The target is a bacterial zinc finger DksA/TraR C4-type domain-containing protein.

Target sequence: MPEALTEDEIGVLQRSLLALAEELRSLLSSSQEGARPVDLDEPIGRLSRMDAMQQQSMLRANRVSAQMRLRQAEAAMRRFELDEYGICVECGEDVGFARLEARPEAPFCLQCQSLRESRNT

Starting nanobody binder, numbered sequentially along the chain: EVQLVESGGGVVQPGGSLRLSCAASGFTFRKSSMYWYRQAAGIERELIASIYPSGRTNYVDSVKGRFTISRDNSENTMYLQMNSLRAEDTGLYYCAASEYLPQTLSFYWGQGTLVTVSS

Folding the sequences together gives this model.
């Protein structure tokens, strides 16, 4: 059973969460130009145009993932203010330091996250 | 529009009981964590009890054994049964909820219901 977070662990995780949120905000700001639609009127070769469209599709997918993580990180920061950080929002069990060290924005314990992913939620 | 409406507060003698209700609407109640907070005069609002979609409950030590949080998903209502009330339990009691949506976690507050424990 994962244990409740210590004061030192809470401090480490809060700093990691802030750093993650800043990294994600920077990613979203810097990638905005590359996510815009390809200009089909631009005088470039057909192969170059196809490469740009593939890169744009990859950037859009990365941005969707980054946006989701950023919202989860912001929600996790609010949970610090409410004294609920580190508690799974589904089952109420402790999430545990090991999971939060890897994913400080995680709102669910591993078991509940697994169940949600198998249902494609 | 999200609404959390508390009721059941009032004046009661020490040792008495009260049952608070929180009627909820505008969000998916059965998938939300629900909370009771209380605020005494001059003190910061404190979390006292929580109940999760799984049915698990948590309490602060000062209310364990005296207070019971529960929920009725068919009525979108959360309850707090308060027994063996003490003067120190006097305060404004707030219902709150957290709702997980695919890309965010929203937190909602009720307006509070007053509990006064006095002789």
């Amino acid at each position: 059973m994962p244990e409740a977070l210590t004061e030192d662990e809470i401090g480490v995780l809060q700093r990691s969460l802030l750093a993650l949120a800043e990294e994600l905000r920077s990613l979203l700001s810097s990638s905005q130009e590359g996510a815009r639609p390809v200009d089909l009127d631009e005088p470039i070769g057909r192969l170059s145009r196809m490469d740009a469209m593939q890169q744009q599709s990859m950037l859009r997918a990365n941005r969707v993932s980054a946006q989701m993580r950023l919202r989860q990180a912001e929600a996790a920061m609010r949970r610090f203010e409410l004294d609920e950080y580190g508690i799974c929002v589904e089952c109420g069990e402790d999430v545990g330091f090991a999971r939060l060290e890897a994913r400080p924005e995680a709102p669910f314990c591993l078991q509940c996250q697994s169940l949600r992913e198998s249902r494609n939620t | 529009e999200v609404q959390l409406v508390e009721s059941g507060g009032g004046v009661v003698q020490p040792g008495g009981s009260l049952r608070l209700s929180c009627a909820a609407s505008g969000f998916t109640f059965r998938k939300s964590s629900m909370y009771w907070y209380r605020q005494a005069a001059g003190i910061e609002r404190e979390l006292i009890a929580s109940i999760y979609p799984s049915g698990r409950t948590n309490y602060v030590d000062s209310v364990k054994g005296r207070f019971t949080i529960s929920r009725d998903n068919s009525e979108n209502t959360m309850y707090l049964q308060m027994n063996s009330l003490r003067a120190e339990d006097t305060g404004l009691y707030y219902c709150a909820a957290s709702e997980y949506l695919p890309q965010t976690l929203s937190f909602y507050w009720g307006q509070g219901t007053l509990v006064t424990v006095s002789s």

All structures and binding outcomes here are computed predictions, not measurements.

Trial 1. True or false: relative to the starting design, the binder swap P53->I would favor binding to the target.

Prediction: False; it would disfavor binding. In the binder's CDR2 loop, P53 rests against target E90. With isoleucine, the binder cannot be placed reliably, so there are no new contacts to explain the loss. The starting design remains the incumbent, the best design so far and the one on which each trial is made.

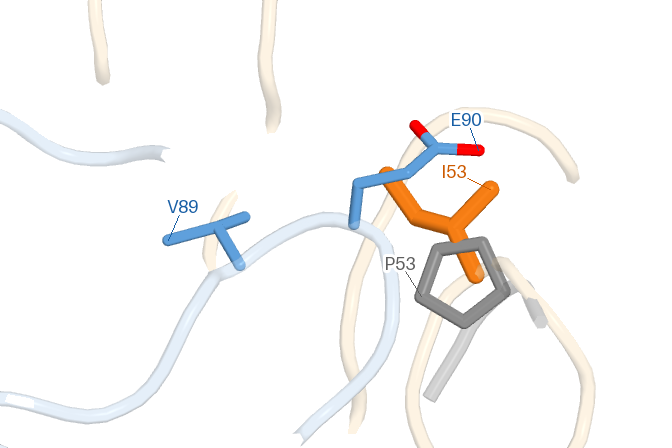
P53->I is shown beside target V89 and E90, with the old side chain gray, the new one orange and target residues blue. The close-ups each come from a single predicted structure, whose polar contacts are dashed; the text goes by what most predictions agree on, which may be fewer bonds.

Trial 2. Does Y52->L weaken the interaction between the binder and the target?

Prediction: Yes, it weakens the interaction. Y52 in CDR2 hydrogen-bonds to target E84 and lies against I87, C91 and G92. The variant has no dependable pose, but leucine lacks both the hydroxyl and the broad ring, which probably accounts for the decline. Tyrosine stays.

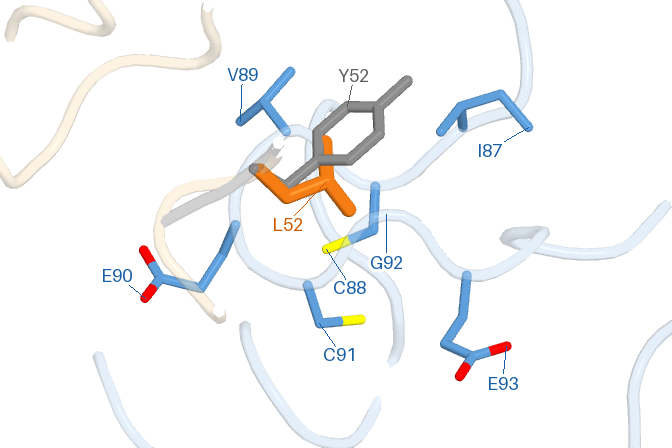
Y52->L is overlaid on the incumbent's pose, beside target I87 through E93.

Trial 3. Does P53->H undermine what the incumbent already does well against the target?

Prediction: Yes, it undermines it. A larger, polar ring replaces the compact proline beside target E90. It may fit poorly there, though the modelled complex is too uncertain to show how. The swap is dropped.

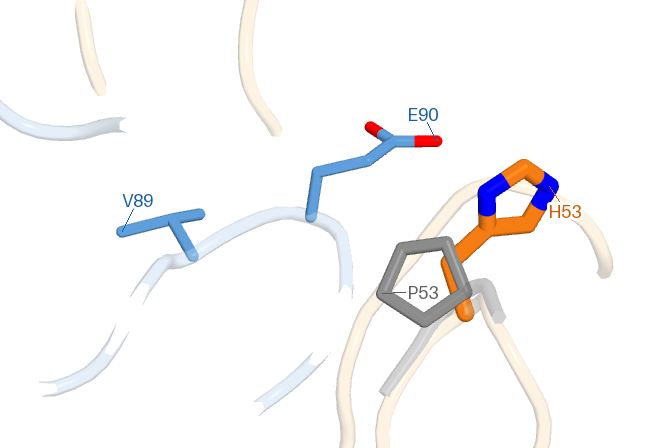
P53->H is shown with target V89 and E90.

Trial 4. Does binding rise after F107->D?

Prediction: Yes, it rises. F107 in CDR3 leans on target L82, whereas aspartate forms a salt bridge with R78 on the target's helix. Binder Y35 also gains a hydrogen bond to target R79. A negative charge seems to suit this arginine-rich surface better than a hydrophobic ring does. D107 is carried forward.

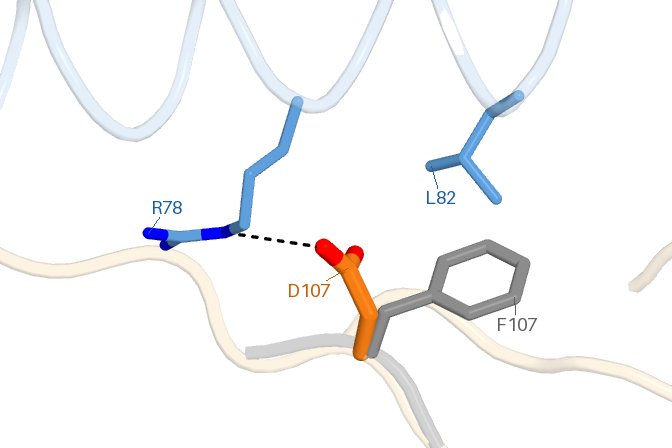
F107->D is shown with target R78 and L82.

Trial 5. In the computational model, does D107->M tighten or loosen the complex with the target?

Prediction: It loosens the complex greatly. Methionine gives up the salt bridge to target R78 and settles against L82, as phenylalanine did. Binder Y35 and R56 lose their hydrogen bonds to target R79 and the G92 backbone, respectively, and binder L47 parts from target D83. A new contact between binder Y100 and target P107 evidently cannot compensate. D107 stays.

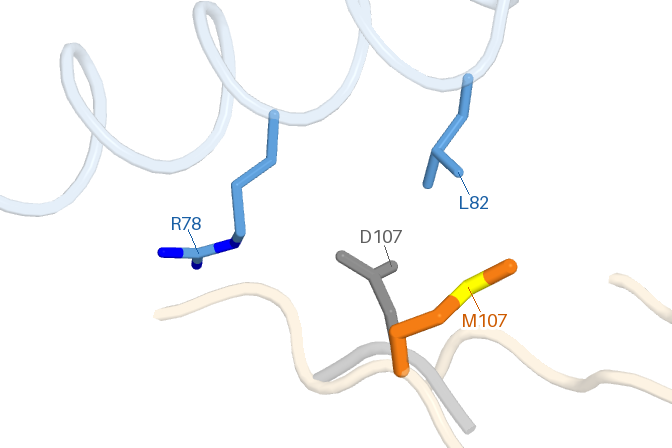
D107->M is shown with target R78 and L82.

Trial 6. Would the P53->H variant, now made with D107 in place, outcompete the incumbent for the target?

Prediction: No, plausibly it would lose by a wide margin. Proline still touches target E90, and histidine again leaves the binder without a trustworthy placement. Histidine thus fares badly with either residue at binder position 107, and the incumbent stands.

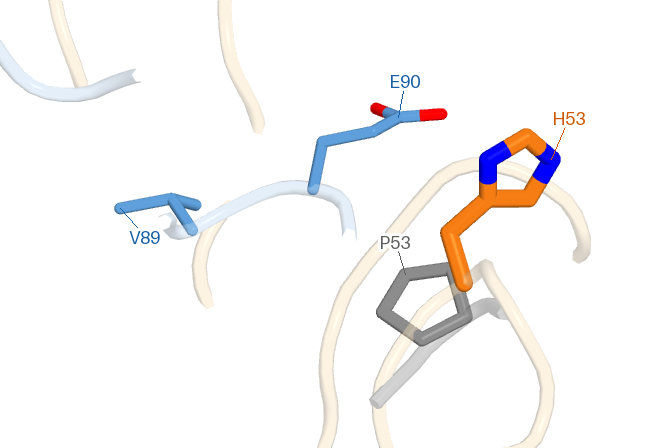
P53->H is shown in the D107 binder, beside target V89 and E90.

Trial 7. True or false: relative to the incumbent carrying D107, P53->I would favor binding.

Prediction: True. Where proline touched only target E90, I53 nestles against both V89 and E90 and makes backbone-to-backbone hydrogen bonds with them. Binder Y52 gains contact with target V89, and binder S98 gains a hydrogen bond to target R79. Binder S54 trades its contacts with target C91 for a hydrogen bond to the E90 backbone, while binder S33 loses its bond to the target V89 backbone.

This same swap lost in trial 1, and the backgrounds differ only at position 107. Perhaps D107 anchors the binder well enough for CDR2 to benefit from isoleucine. I53 joins the incumbent.

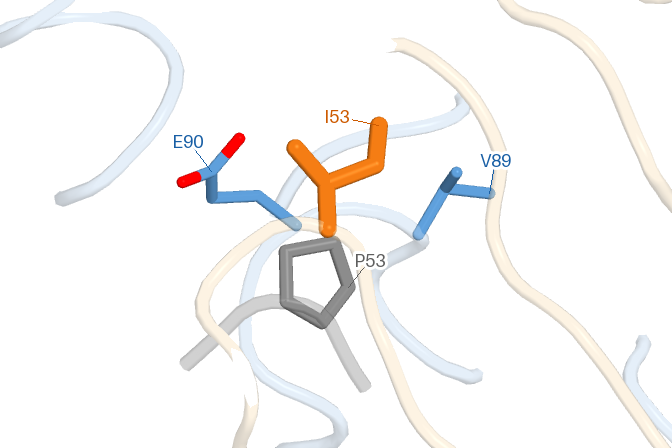
P53->I is shown in the D107 binder, beside target V89 and E90.

Trial 8. Does S33->I weaken the interaction with the target?

Prediction: Yes, it weakens it sharply. S33 in CDR1 only grazes target V89. Isoleucine presses against that valine, but the binder adopts a different pose. The likely reading is that the incumbent's arrangement has no room for a branched side chain here, however well two hydrophobic residues might seem to match. Serine stays.

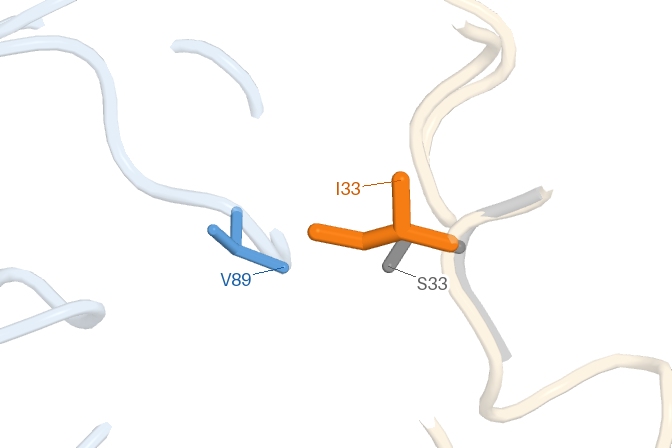
S33->I is shown near target V89, with the incumbent overlaid on the variant's pose.

Trial 9. Does Y35->N/Q103->T undermine what the incumbent already does well?

Prediction: Yes, it undermines it severely. Y35 in CDR1 hydrogen-bonds to target R79 and lies against E84, while the shorter asparagine holds no lasting contact. Q103 in CDR3 meets target M68 and hydrogen-bonds to R71, while threonine merely brushes M68. The pose changes too. Both replacements may lack the necessary reach, but the blame cannot be divided between them. Neither is kept.

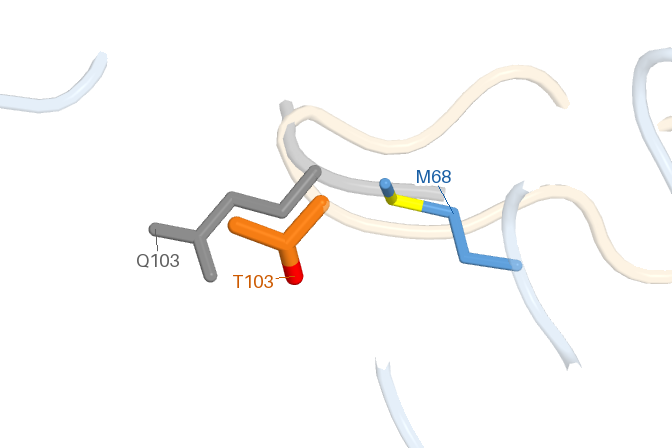
Q103->T is shown near target M68, with the incumbent overlaid on the variant's pose.

Trial 10. Does binding rise after K31->D/S54->A?

Prediction: Yes, it rises. K31 in CDR1 has no stable partner, whereas aspartate forms a salt bridge with target R116. In CDR2, A54 keeps the backbone-to-backbone bond with target E90 and replaces serine's additional hydrogen bond with packing against that residue. Binder R56 and L105 gain contacts with target G92 and P107, respectively, and the backbone of binder Q103 bonds to target Q72. Better charge matching, a snugger CDR2 or both could be responsible. The two swaps are carried forward together.

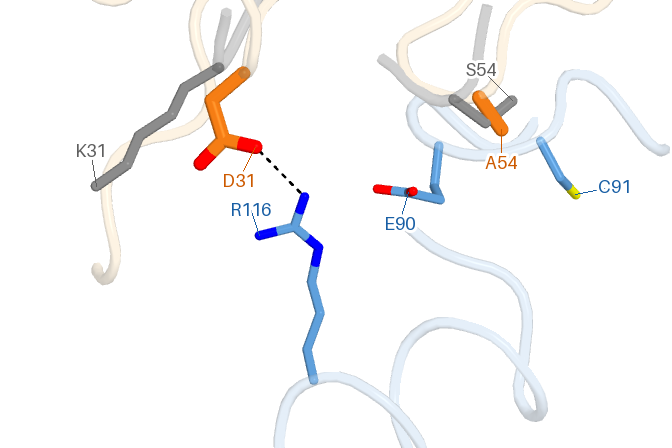
K31->D/S54->A is shown with target E90, C91 and R116.

Trial 11. In the model, does P102->N tighten or loosen the complex?

Prediction: It tightens the complex. P102 in CDR3 makes no persistent contact, and asparagine only skims target M68 and R71, so the contacts do not explain the gain. Removing proline's backbone constraint may let the loop sit more comfortably. N102 enters the incumbent.

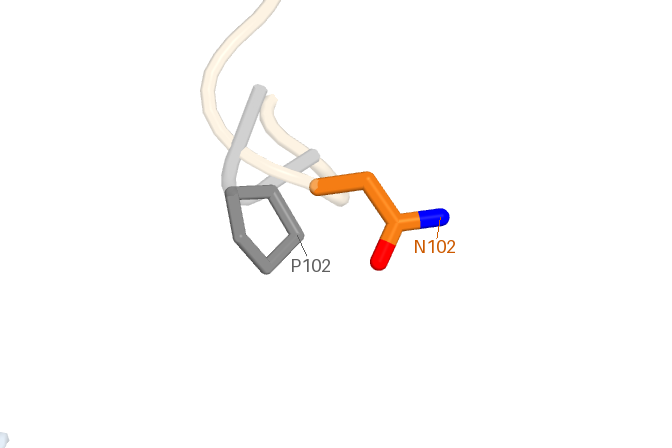
P102->N is shown with no target residue close enough to draw.

Trial 12. Would the N102->Y variant outcompete the incumbent for the target?

Prediction: Plausibly not; they look evenly matched. Tyrosine loses asparagine's faint contact with target M68 and R71 at no evident cost. This fits the idea that leaving proline behind matters more than any interaction asparagine makes. N102 is retained.

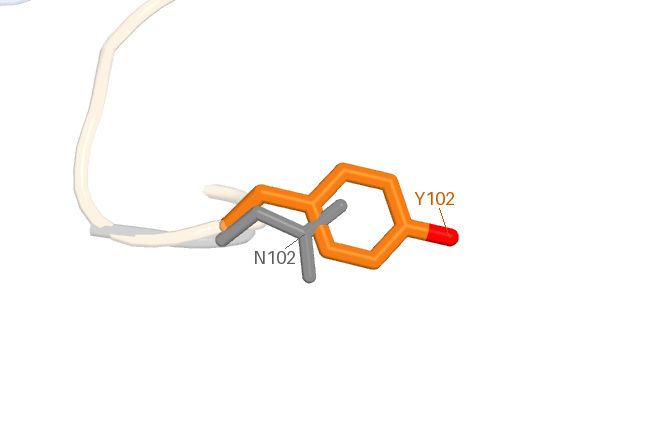
N102->Y is shown with no target residue within drawing range.

Trial 13. True or false: relative to the incumbent, Y100->H would favor binding.

Prediction: False; binding would be about the same. Y100 in CDR3 lies against target F108 and R116. Histidine preserves the F108 contact and hydrogen-bonds to R116, so either aromatic ring appears to serve this patch. The incumbent keeps Y100.

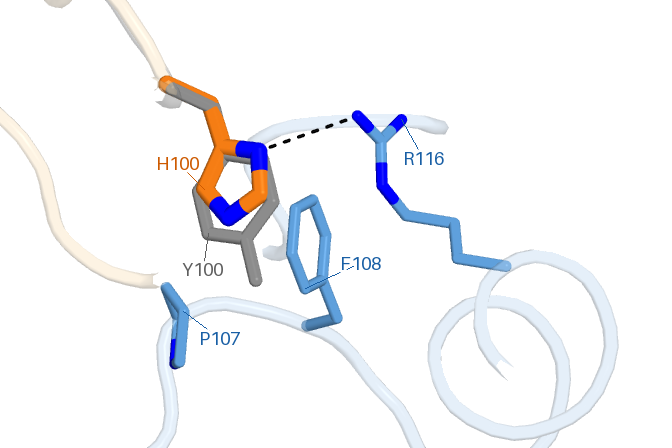
Y100->H is shown with target P107, F108 and R116.

Trial 14. Does R56->M weaken the interaction between the binder and the target?

Prediction: No, the interaction is essentially unaffected. R56 in CDR2 runs along target C91 and G92 and forms a salt bridge with E93. Methionine retains only the C91 contact. The bridge apparently adds little, as often happens when water competes for the charges. The incumbent is unchanged.

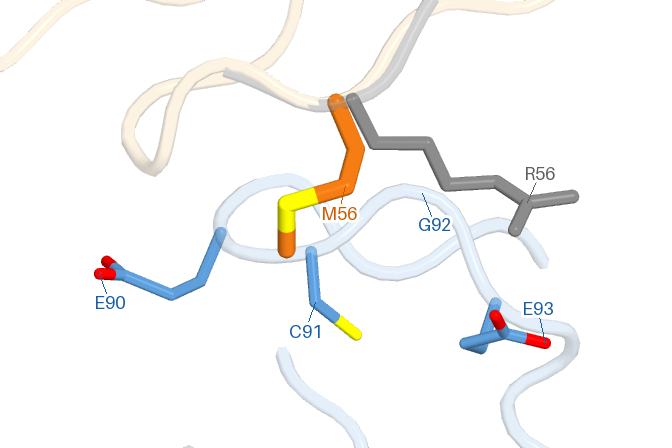
R56->M is shown with target E90, C91, G92 and E93.

Trial 15. Does D31->A undermine the incumbent's hold on the target?

Prediction: No, the variant keeps pace. Alanine loses the salt bridge to target R116 and finds nothing steady in its place. That bridge therefore seems dispensable, and the gain in trial 10 may owe more to removing lysine or to introducing A54. D31 remains.

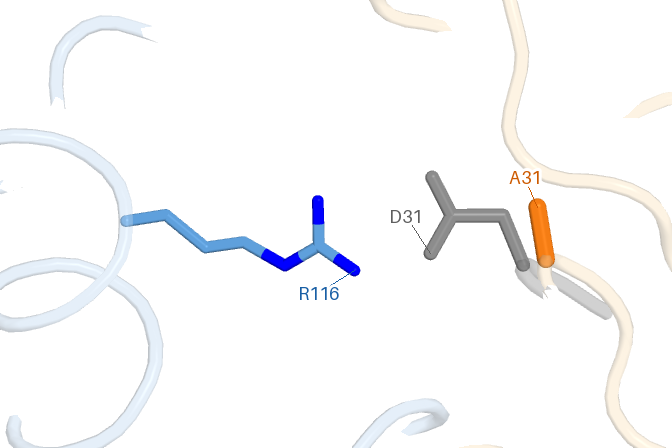
D31->A is shown with target R116.

Trial 16. Does binding rise after A54->N/R56->V?

Prediction: No, it stays flat. N54 preserves alanine's backbone bond and packing with target E90 and adds contact with C91. V56 still touches target C91 but loses arginine's G92 contact and E93 salt bridge. Both positions look tolerant, although opposing effects could be cancelling. Neither swap is adopted.

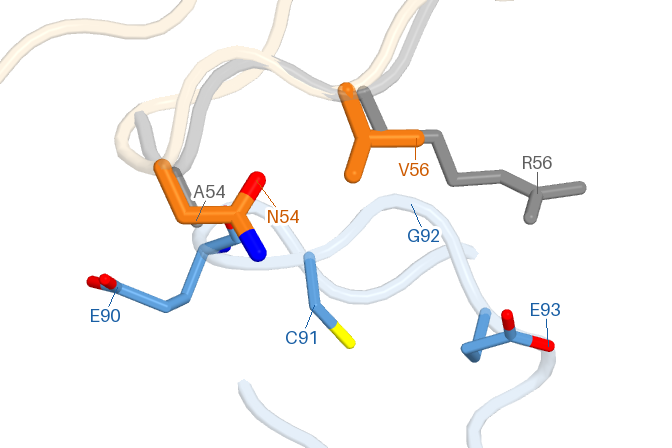
A54->N/R56->V is shown with target E90, C91, G92 and E93.

The best design overall is the incumbent from trial 11, carrying K31->D/P53->I/S54->A/P102->N/F107->D. It is predicted to bind far better than the starting design, and its interface is modelled with confidence.

Final sequence: EVQLVESGGGVVQPGGSLRLSCAASGFTFRDSSMYWYRQAAGIERELIASIYIAGRTNYVDSVKGRFTISRDNSENTMYLQMNSLRAEDTGLYYCAASEYLNQTLSDYWGQGTLVTVSS

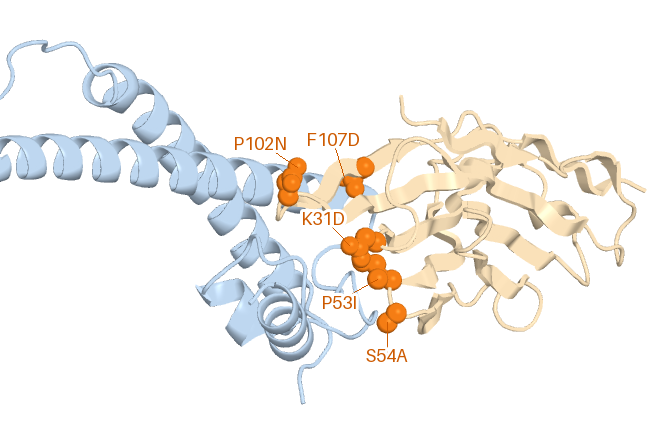
The whole final complex is shown with the target pale blue, the binder pale orange and the side chains that differ from the start as orange spheres.

Against this target, the predictions favor an acidic side chain at binder position 107, where aspartate pairs with target R78 and R79 in the final model. Along the target loop from E84 to G92, they favor tyrosine at binder position 52 and, provided D107 is present, isoleucine at 53, with a small serine at 33. The long polar side chains of binder Y35 and Q103 appear worth preserving, though they were tested only together. Binder Y37, L47, L105 and W109 also line the modelled interface, but no trial tests them.

There is more freedom elsewhere in the binder. Position 100 accepts tyrosine or histidine, position 102 does well with either tested alternative to proline, and the salt bridges from 31 and 56 each look optional. The predictions argue against a hydrophobic residue at 107, leucine at 52, histidine at 53, branched bulk at 33, and shortening 35 and 103 together.